# A nanobody against an IS200/IS605 family transposase

An aspartate on a helix of the IS200/IS605 family transposase from *Aeromonas caviae* gave the modelled binding site a negatively charged landmark. Hydrophobic side chains lay nearby, with an arginine farther along the surface. The binder was a 121-residue nanobody.

Target sequence: SRHAAYALHVHLVFITKYRKPILGDLHHASFSQCAAEVCRDFGAELKECDGEADHVHMLIEYAPTVQLSVLVISLKAVTSRRLRYDFLDLRGAYSKPVLWT

Starting nanobody: QVQLVESGGGLVQAGGSLRLSCAASGRTSSILVMGWFRQAPGKEREFVAVVLTEYGDTDYAHSVKGRFTISRDNAKNTVYLQMNSLKPEDTAVYYCAVFKRGGAGGIENYWGQGTQVTVSS

Backbone model:
């Protein structure tokens, strides 16, 4: 095998900046697709993705070789960019190019 | 498969500036993230700054935000860390890091040998 054959799991919660209740069903669907792509780039898998208007919860399976802090930063940056690019209402919610706390 | 060479560290007085460089060579295709981490004696290695290669997004540790700037020269596969307003607590060995997609899947982590930054009061 190419490495030890076990997987790690982490629950991640991304909270909108200032906890604004701005996330709707289309935003969650787009987030889920984007987050799944980022996870695949890292050799990880997005197992669950749900949330409310002010947060997203993820369950991620990843290999021990993944630097979790880098995966988390990548998820935040890429989903923020993708969602703000795709949805005008999210761009208008903040004066700076931010989405997550 | 990726070799990283850091430079630019040294001794500087508090309030001063340094610029770190890290040149990546070898099999540099499929690099997803380049960045900097640091480790002070007796502490765990901590995140400092990253740049994502696809769109150039950057992120910073809270303790350095506003003082440090990461940038990248794609033509040379080189990442830089401009460190301004340095404080004694920035004293650490600074490591360049590259995170790339492996050929068999998963992520491959590459680390430089580190460059010492010492900030005197």
């Amino acid at each position: 095998s190419r490495h030890a054959a076990y997987a790690l799991h982490v629950h991640l919660v991304f909270i909108t900046k200032y906890r604004k209740p701005i996330l709707g069903d289309l935003h969650h669907a787009s987030f889920s697709q984007c987050a799944a792509e980022v996870c695949r780039d890292f050799g990880a898998e997005l197992k669950e993705c749900d949330g409310e208007a002010d947060h997203v919860h993820m369950l991620i399976e990843y290999a021990p070789t993944v630097q979790l802090s880098v995966l988390v930063i990548s998820l935040k940056a890429v989903t923020s960019r993708r969602l703000r690019y795709d949805f005008l209402d999210l761009r208008g919610a903040y004066s700076k190019p931010v989405l997550w706390t | 498969q990726v070799q990283l060479v850091e430079s630019g560290g040294g001794l500087v007085q508090a309030g001063g500036s340094l610029r770190l460089s890290c040149a990546a060579s070898g099999r540099t295709s499929s690099i997803l993230v380049m960045g900097w981490f640091r480790q002070a004696p007796g502490k765990e290695r901590e995140f400092v700054a990253v740049v994502l290669t696809e769109y150039g997004d950057t992120d910073y540790a809270h303790s350095v935000k506003g003082r440090f700037t990461i940038s990248r020269d794609n033509a040379k596969n080189t990442v830089y860390l401009q460190m301004n307003s340095l404080k004694p607590e920035d004293t650490a060995v600074y490591y360049c890091a590259v995170f790339k997609r492996g050929g068999a899947g998963g992520i491959e982590n590459y680390w430089g040998q580190g460059t010492q930054v010492t900030v005197s009061s």

All structures and binding effects described here were predicted by computation, and none was measured. Numbering runs sequentially along each chain and follows no antibody scheme. Each candidate carried one nanobody substitution and was compared with the incumbent, the best design up to that point.

## CDR3 and CDR2 along the target helices

Aspartate in place of Ala104, in CDR3, came out behind in the prediction. The alanine had made no steady target contact, and the candidate could not be docked with confidence. The added charge may have disturbed the loop, but the contacts offered no explanation.

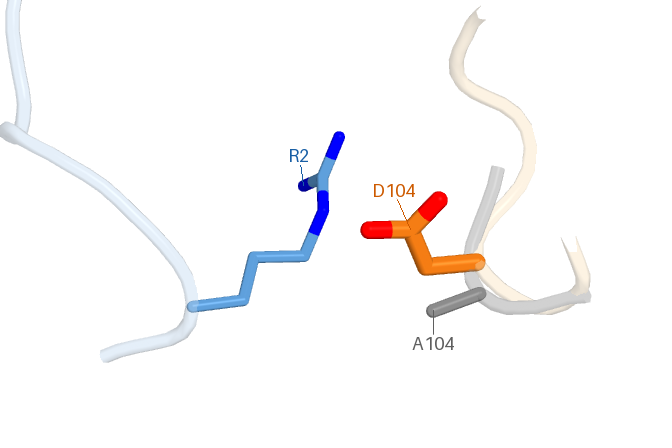
Aspartate in place of Ala104 near target Arg2, overlaid on the incumbent's pose, with the old side chain gray, the new one orange and target residues blue. Each close-up shows one of several predicted models, with close polar atoms joined by dashes; the text counts only contacts that most of the models share.

With leucine in place of Phe99, the candidate came out far behind in the prediction. This CDR3 ring had rested against target Gln67 and Val70, and no reliable pose emerged without it. Leucine kept the hydrophobic character, suggesting that the ring's size or flatness mattered.

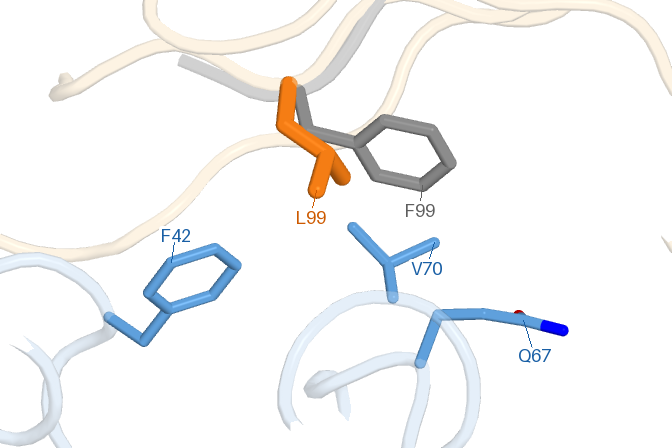
Leucine in place of Phe99, overlaid on the incumbent's pose, with target Phe42, Gln67 and Val70.

Histidine in place of Tyr55, in CDR2, came out behind in the prediction. The tyrosine had lain against target Arg81, whereas the candidate's placement was uncertain. An electron-rich aromatic ring suits arginine's flat, positive end, and the smaller histidine was probably a poorer partner.

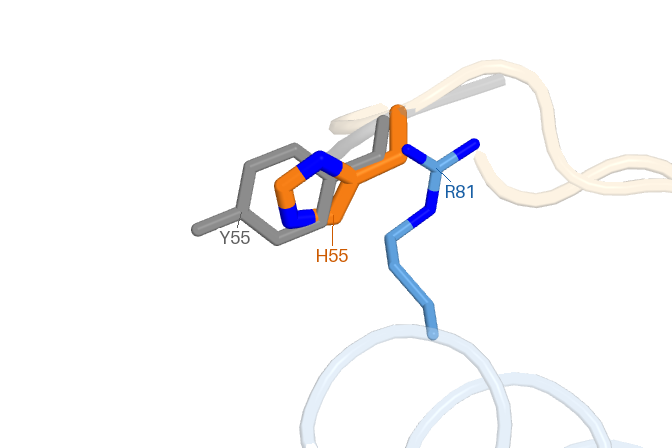
Histidine in place of Tyr55 beside target Arg81, overlaid on the incumbent's pose.

The prediction put leucine in place of Asn109 behind the incumbent. This CDR3 asparagine had hydrogen-bonded to the backbone of target Thr65. A leucine side chain cannot form that bond, which may explain why no dependable complex was found.

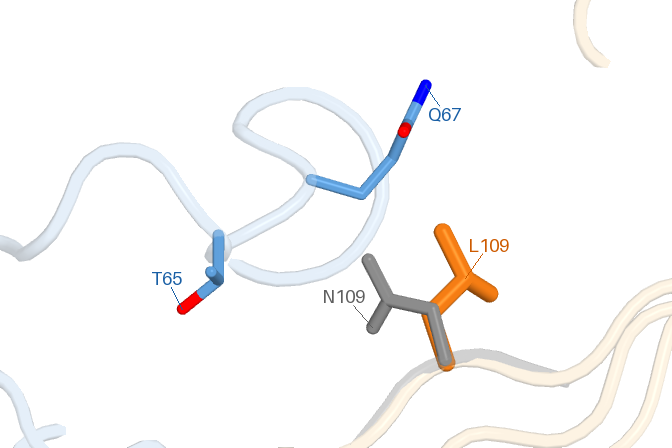
Leucine in place of Asn109, overlaid on the incumbent's pose, with target Thr65 and Gln67.

Proline in place of Val50, in CDR2, came out far behind in the prediction. The valine had only grazed target Ile73, yet the candidate lacked a trustworthy pose. Proline removes a backbone hydrogen-bond donor and restricts the chain, so the cost may have fallen on the nanobody's own fold.

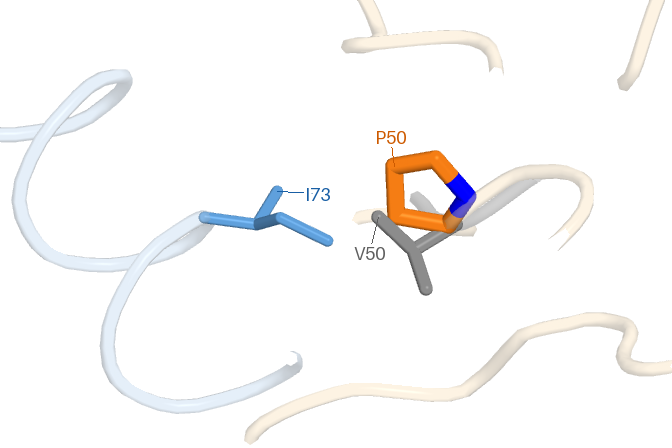
Proline in place of Val50 near target Ile73, overlaid on the incumbent's pose.

Arginine in place of Tyr55 left the candidate far behind in the prediction. The substitution exchanged the ring lying on target Arg81 for a like charge, and the binding geometry was unresolved. Repulsion plausibly added to the cost of losing tyrosine.

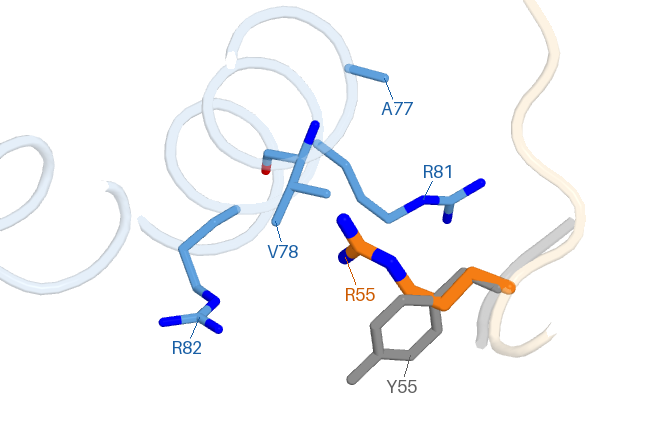
Arginine in place of Tyr55, overlaid on the incumbent's pose, with target Ala77, Val78, Arg81 and Arg82.

Threonine in place of Phe99 came out far behind in the prediction, with no credible docking. Small and polar, it was unlikely to cover target Gln67 and Val70 as the ring had. Together with leucine, it pointed to a need for aromatic bulk.

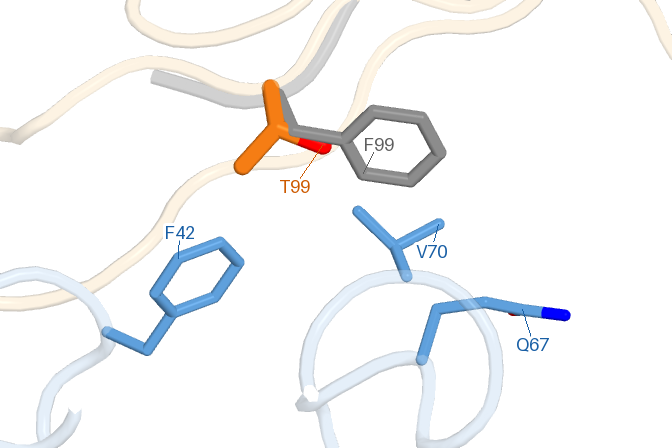
Threonine in place of Phe99, overlaid on the incumbent's pose, with target Phe42, Gln67 and Val70.

The candidate with asparagine in place of Arg101 came out behind in the prediction. The CDR3 arginine had leaned on target Asp41 and formed a salt bridge with it. The candidate's pose was uncertain, probably because asparagine offered neither the charge nor the reach.

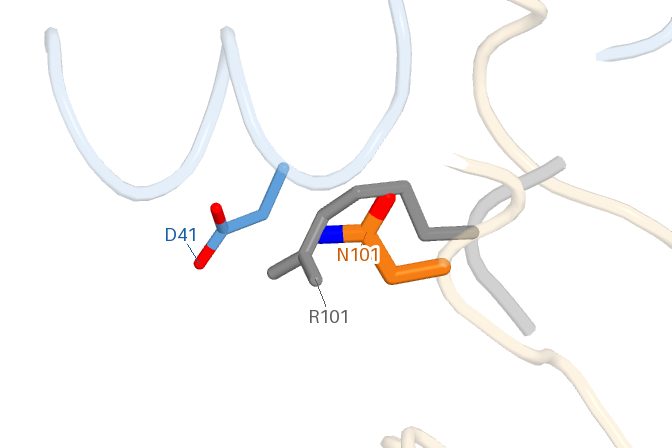
Asparagine in place of Arg101, shown with target Asp41.

## CDR2 around target Ile73 and CDR3 at target Asp41

Isoleucine in place of Thr58, in CDR2, came out ahead in the prediction and entered the incumbent. Neither residue touched the target consistently, so the contacts did not explain the gain. Isoleucine may have supported the local strand conformation.

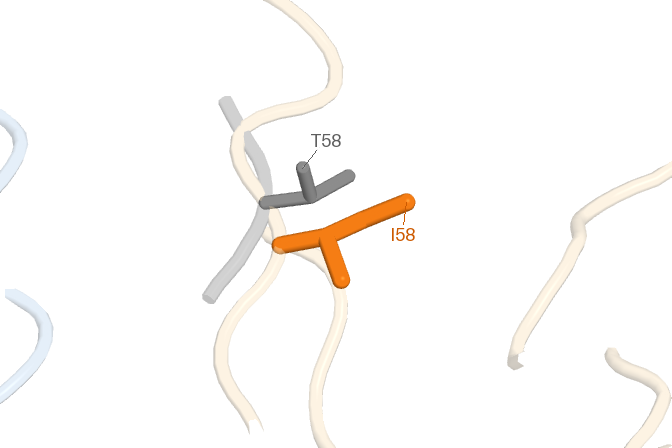
Isoleucine in place of Thr58, with no target residue close enough to be drawn.

On that background, isoleucine in place of Val50 came out behind in the prediction. In the new incumbent the valine sat against target Ile73, but the candidate could not be placed reliably. The extra carbon may have crowded a position where proline had also fared poorly.

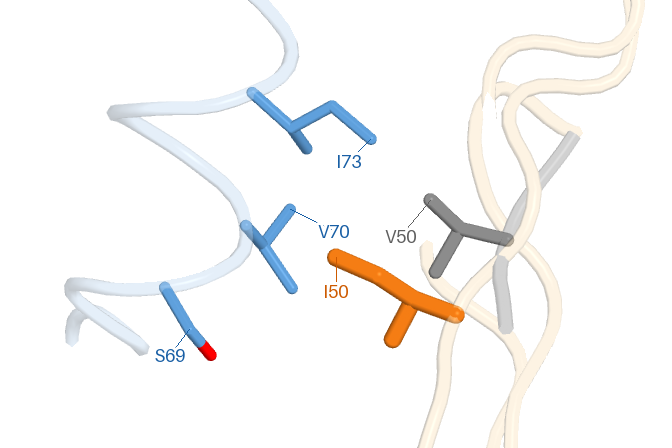
Isoleucine in place of Val50, shown with target Ser69, Val70 and Ile73.

Lysine in place of Arg101 came out about level in the prediction, and the incumbent kept its arginine. Lysine preserved the salt bridge to target Asp41 and also lay against that residue. Either long, positive side chain apparently served.

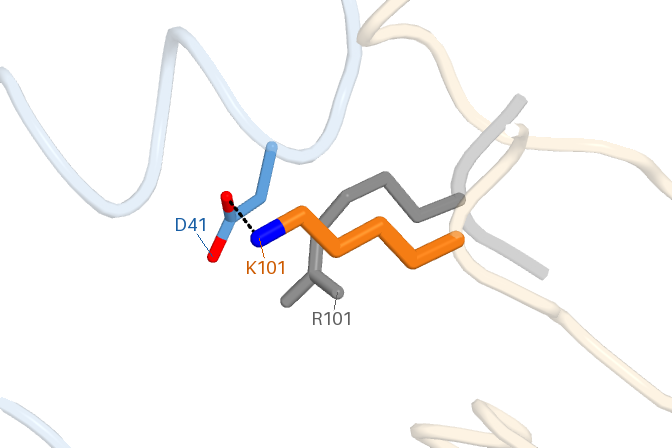
Lysine in place of Arg101, shown with target Asp41.

Serine in place of Asp59, in CDR2, came out ahead in the prediction and was carried forward alongside Ile58. Both the old and new side chains contacted target Ile73. A small, neutral residue probably sat more easily than a carboxylate against that hydrophobic surface.

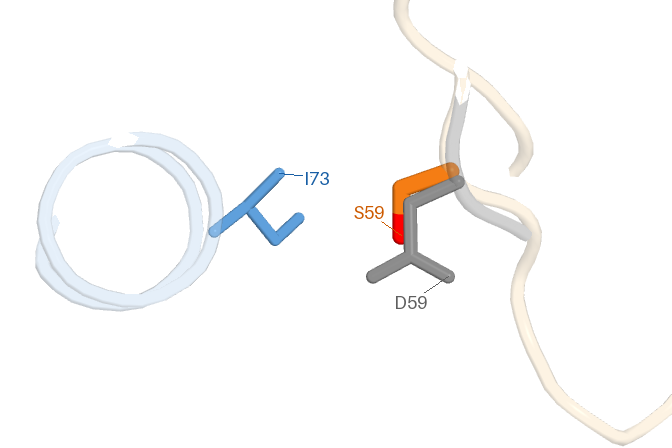
Serine in place of Asp59, shown with target Ile73.

With threonine in place of Ser59, the candidate came out far behind in the prediction. Threonine still met target Ile73, but nanobody Val50 lost its contact there. Elsewhere, nanobody Leu32 gained packing against target Phe42, as did nanobody Asp57 against target Arg81. The branched side chain may have shifted the interface, suggesting that shape mattered here as well as neutrality.

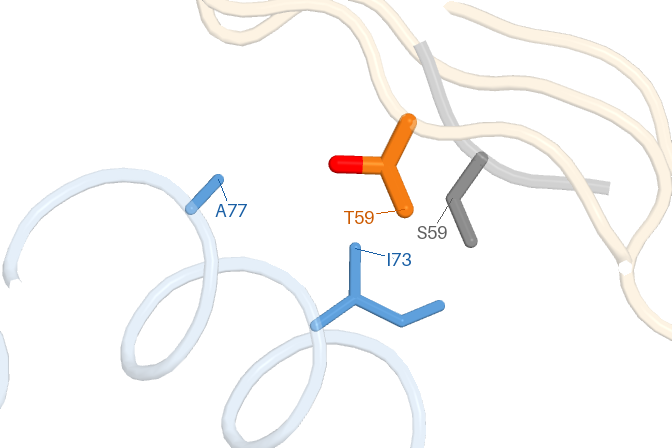
Threonine in place of Ser59, shown with target Ile73 and Ala77.

## The charged residues and the patch around target Phe42

Tryptophan in place of Arg101 came out far behind in the prediction. The indole could not reproduce the salt bridge to target Asp41, and the candidate had no well-defined pose. Bulk seemed to be no replacement for charge.

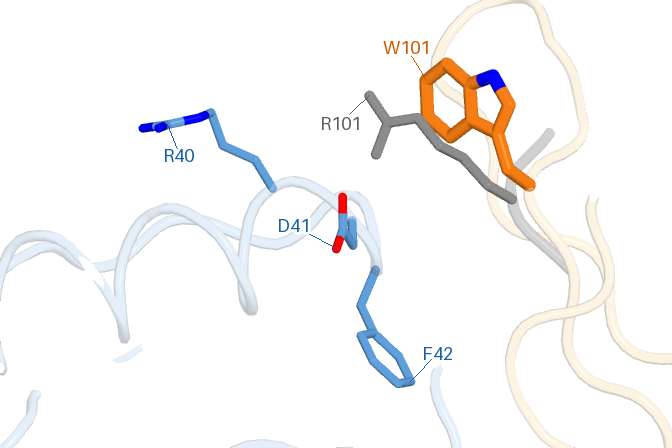
Tryptophan in place of Arg101, overlaid on the incumbent's pose, with target Arg40, Asp41 and Phe42.

Arginine in place of Tyr55, now combined with Ile58 and Ser59, came out far behind in the prediction. The tyrosine had still been resting on target Arg81, and docking was again unreliable without it. The likely conflict between positive charges persisted on this background.

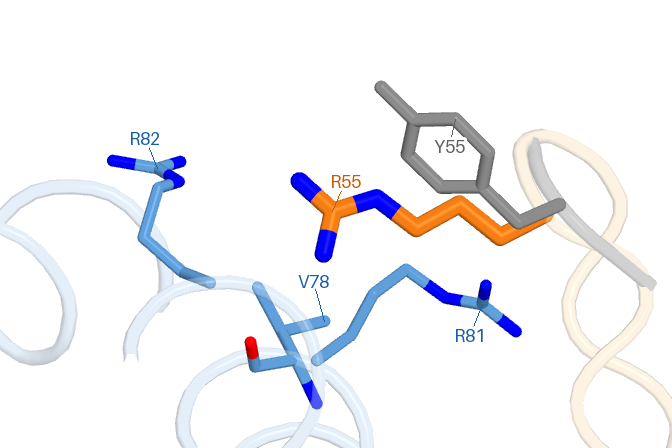
Arginine in place of Tyr55, overlaid on the updated incumbent's pose, with target Val78, Arg81 and Arg82.

Valine in place of Ile107, in CDR3, came out behind in the prediction. Isoleucine had reached target Phe42 and Val66, whereas the shorter valine kept only Phe42. Nanobody Leu32 gained contact with Phe42, but nanobody Ser59 parted from target Ile73. The longer side chain seemed to fill this hydrophobic patch better.

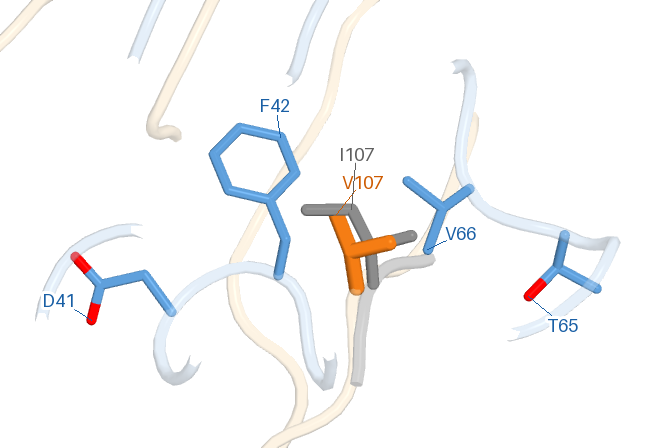
Valine in place of Ile107, shown with target Asp41, Phe42, Thr65 and Val66.

The prediction placed leucine in place of Gly106 behind the incumbent. This CDR3 glycine had brushed target Asp41, Phe42 and Gly43, and leucine made similarly faint contact with Arg40, Asp41 and Gly43. Nanobody Ile107 left target Val66 and gained packing and a backbone hydrogen bond with Asp41, while framework Phe47 met target Ser69. Nanobody Leu32 and Leu52 lost their contacts with target Asp41 and Ser74, respectively. The added bulk appeared to rearrange the interface without gripping the target itself.

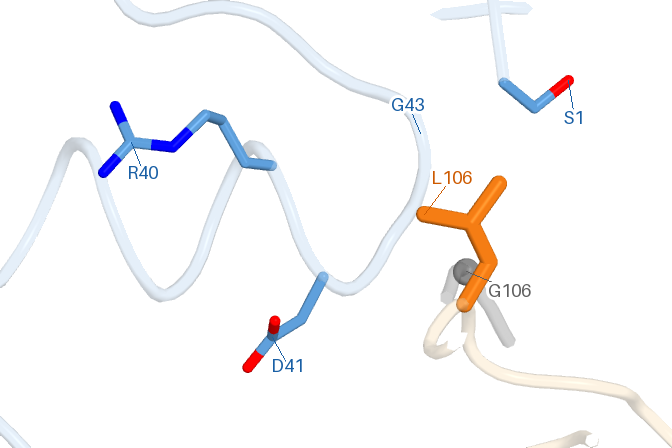
Leucine in place of Gly106, with the incumbent overlaid on the new pose, near target Arg40, Asp41 and Gly43.

Leucine in place of Arg101 came out far behind in the prediction. It removed the charge that had paired with target Asp41, and no convincing complex emerged. Among the replacements tried here, only the positively charged lysine had kept pace with arginine.

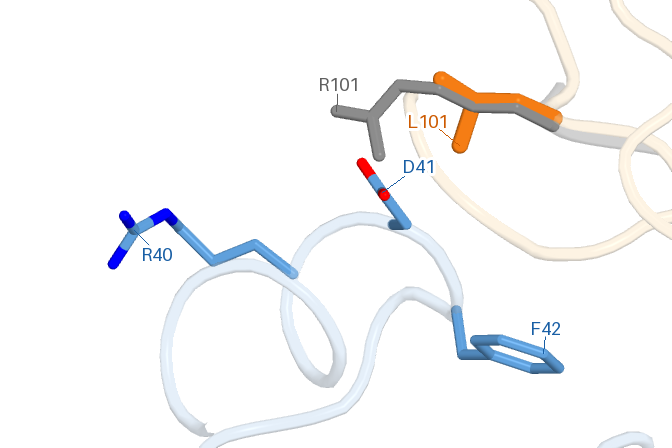
Leucine in place of Arg101, overlaid on the incumbent's pose, with target Arg40, Asp41 and Phe42.

Proline in place of Lys100, in CDR3, came out ahead in the prediction and joined the incumbent. The lysine had made no lasting target contact, and proline only skimmed target Asp41. However, nanobody Gly102 gained a backbone-to-backbone hydrogen bond with Asp41, and CDR1 residues Leu32 and Val33 settled against target Phe42. Proline may have held CDR3 in a shape that allowed this closer fit.

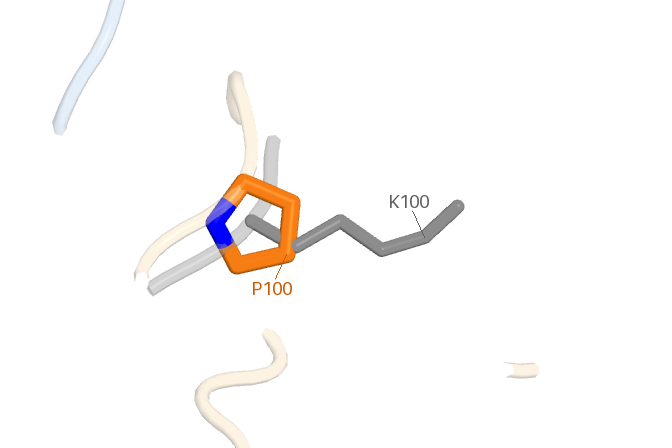
Proline in place of Lys100, with no target residue close enough to be drawn.

## The interface as a whole

The best design combined Ile58, Ser59 and Pro100. It came out far ahead of the starting nanobody in the prediction, with a confidently modelled interface.

Final nanobody: QVQLVESGGGLVQAGGSLRLSCAASGRTSSILVMGWFRQAPGKEREFVAVVLTEYGDISYAHSVKGRFTISRDNAKNTVYLQMNSLKPEDTAVYYCAVFPRGGAGGIENYWGQGTQVTVSS

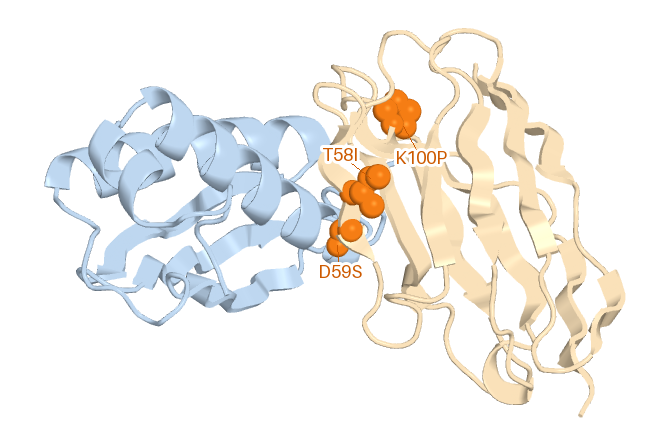
The final complex, with the target pale blue, the nanobody pale orange and the side chains that differ from the start as orange spheres.

The predictions favored a distinct partner for each charged residue of the site. Target Asp41 called for arginine or lysine at nanobody position 101 and also bonded to the backbone of Gly102. Target Arg81 was best matched by nanobody Tyr55, with Asp57, which was never varied, supplying a salt bridge.

Elsewhere, the predictions favored closely fitted side chains: nanobody Phe99 against target Gln67 and Val70, Ile107 against target Phe42, and the compact Val50 and Ser59 against target Ile73. Nanobody Asn109 provided a polar link to the backbone of target Thr65. Leu32 and Val33 of CDR1 and the framework's Phe37 and Phe47 added hydrophobic packing, though none was substituted. Ile58 and Pro100 appeared to help indirectly.

The changes to avoid, according to the predictions, were neutral residues at position 101, histidine and especially arginine at 55, and smaller side chains at 99 or 107. Also disfavored were proline or isoleucine at 50, threonine at 59, aspartate at 104, and leucine at 106 or 109.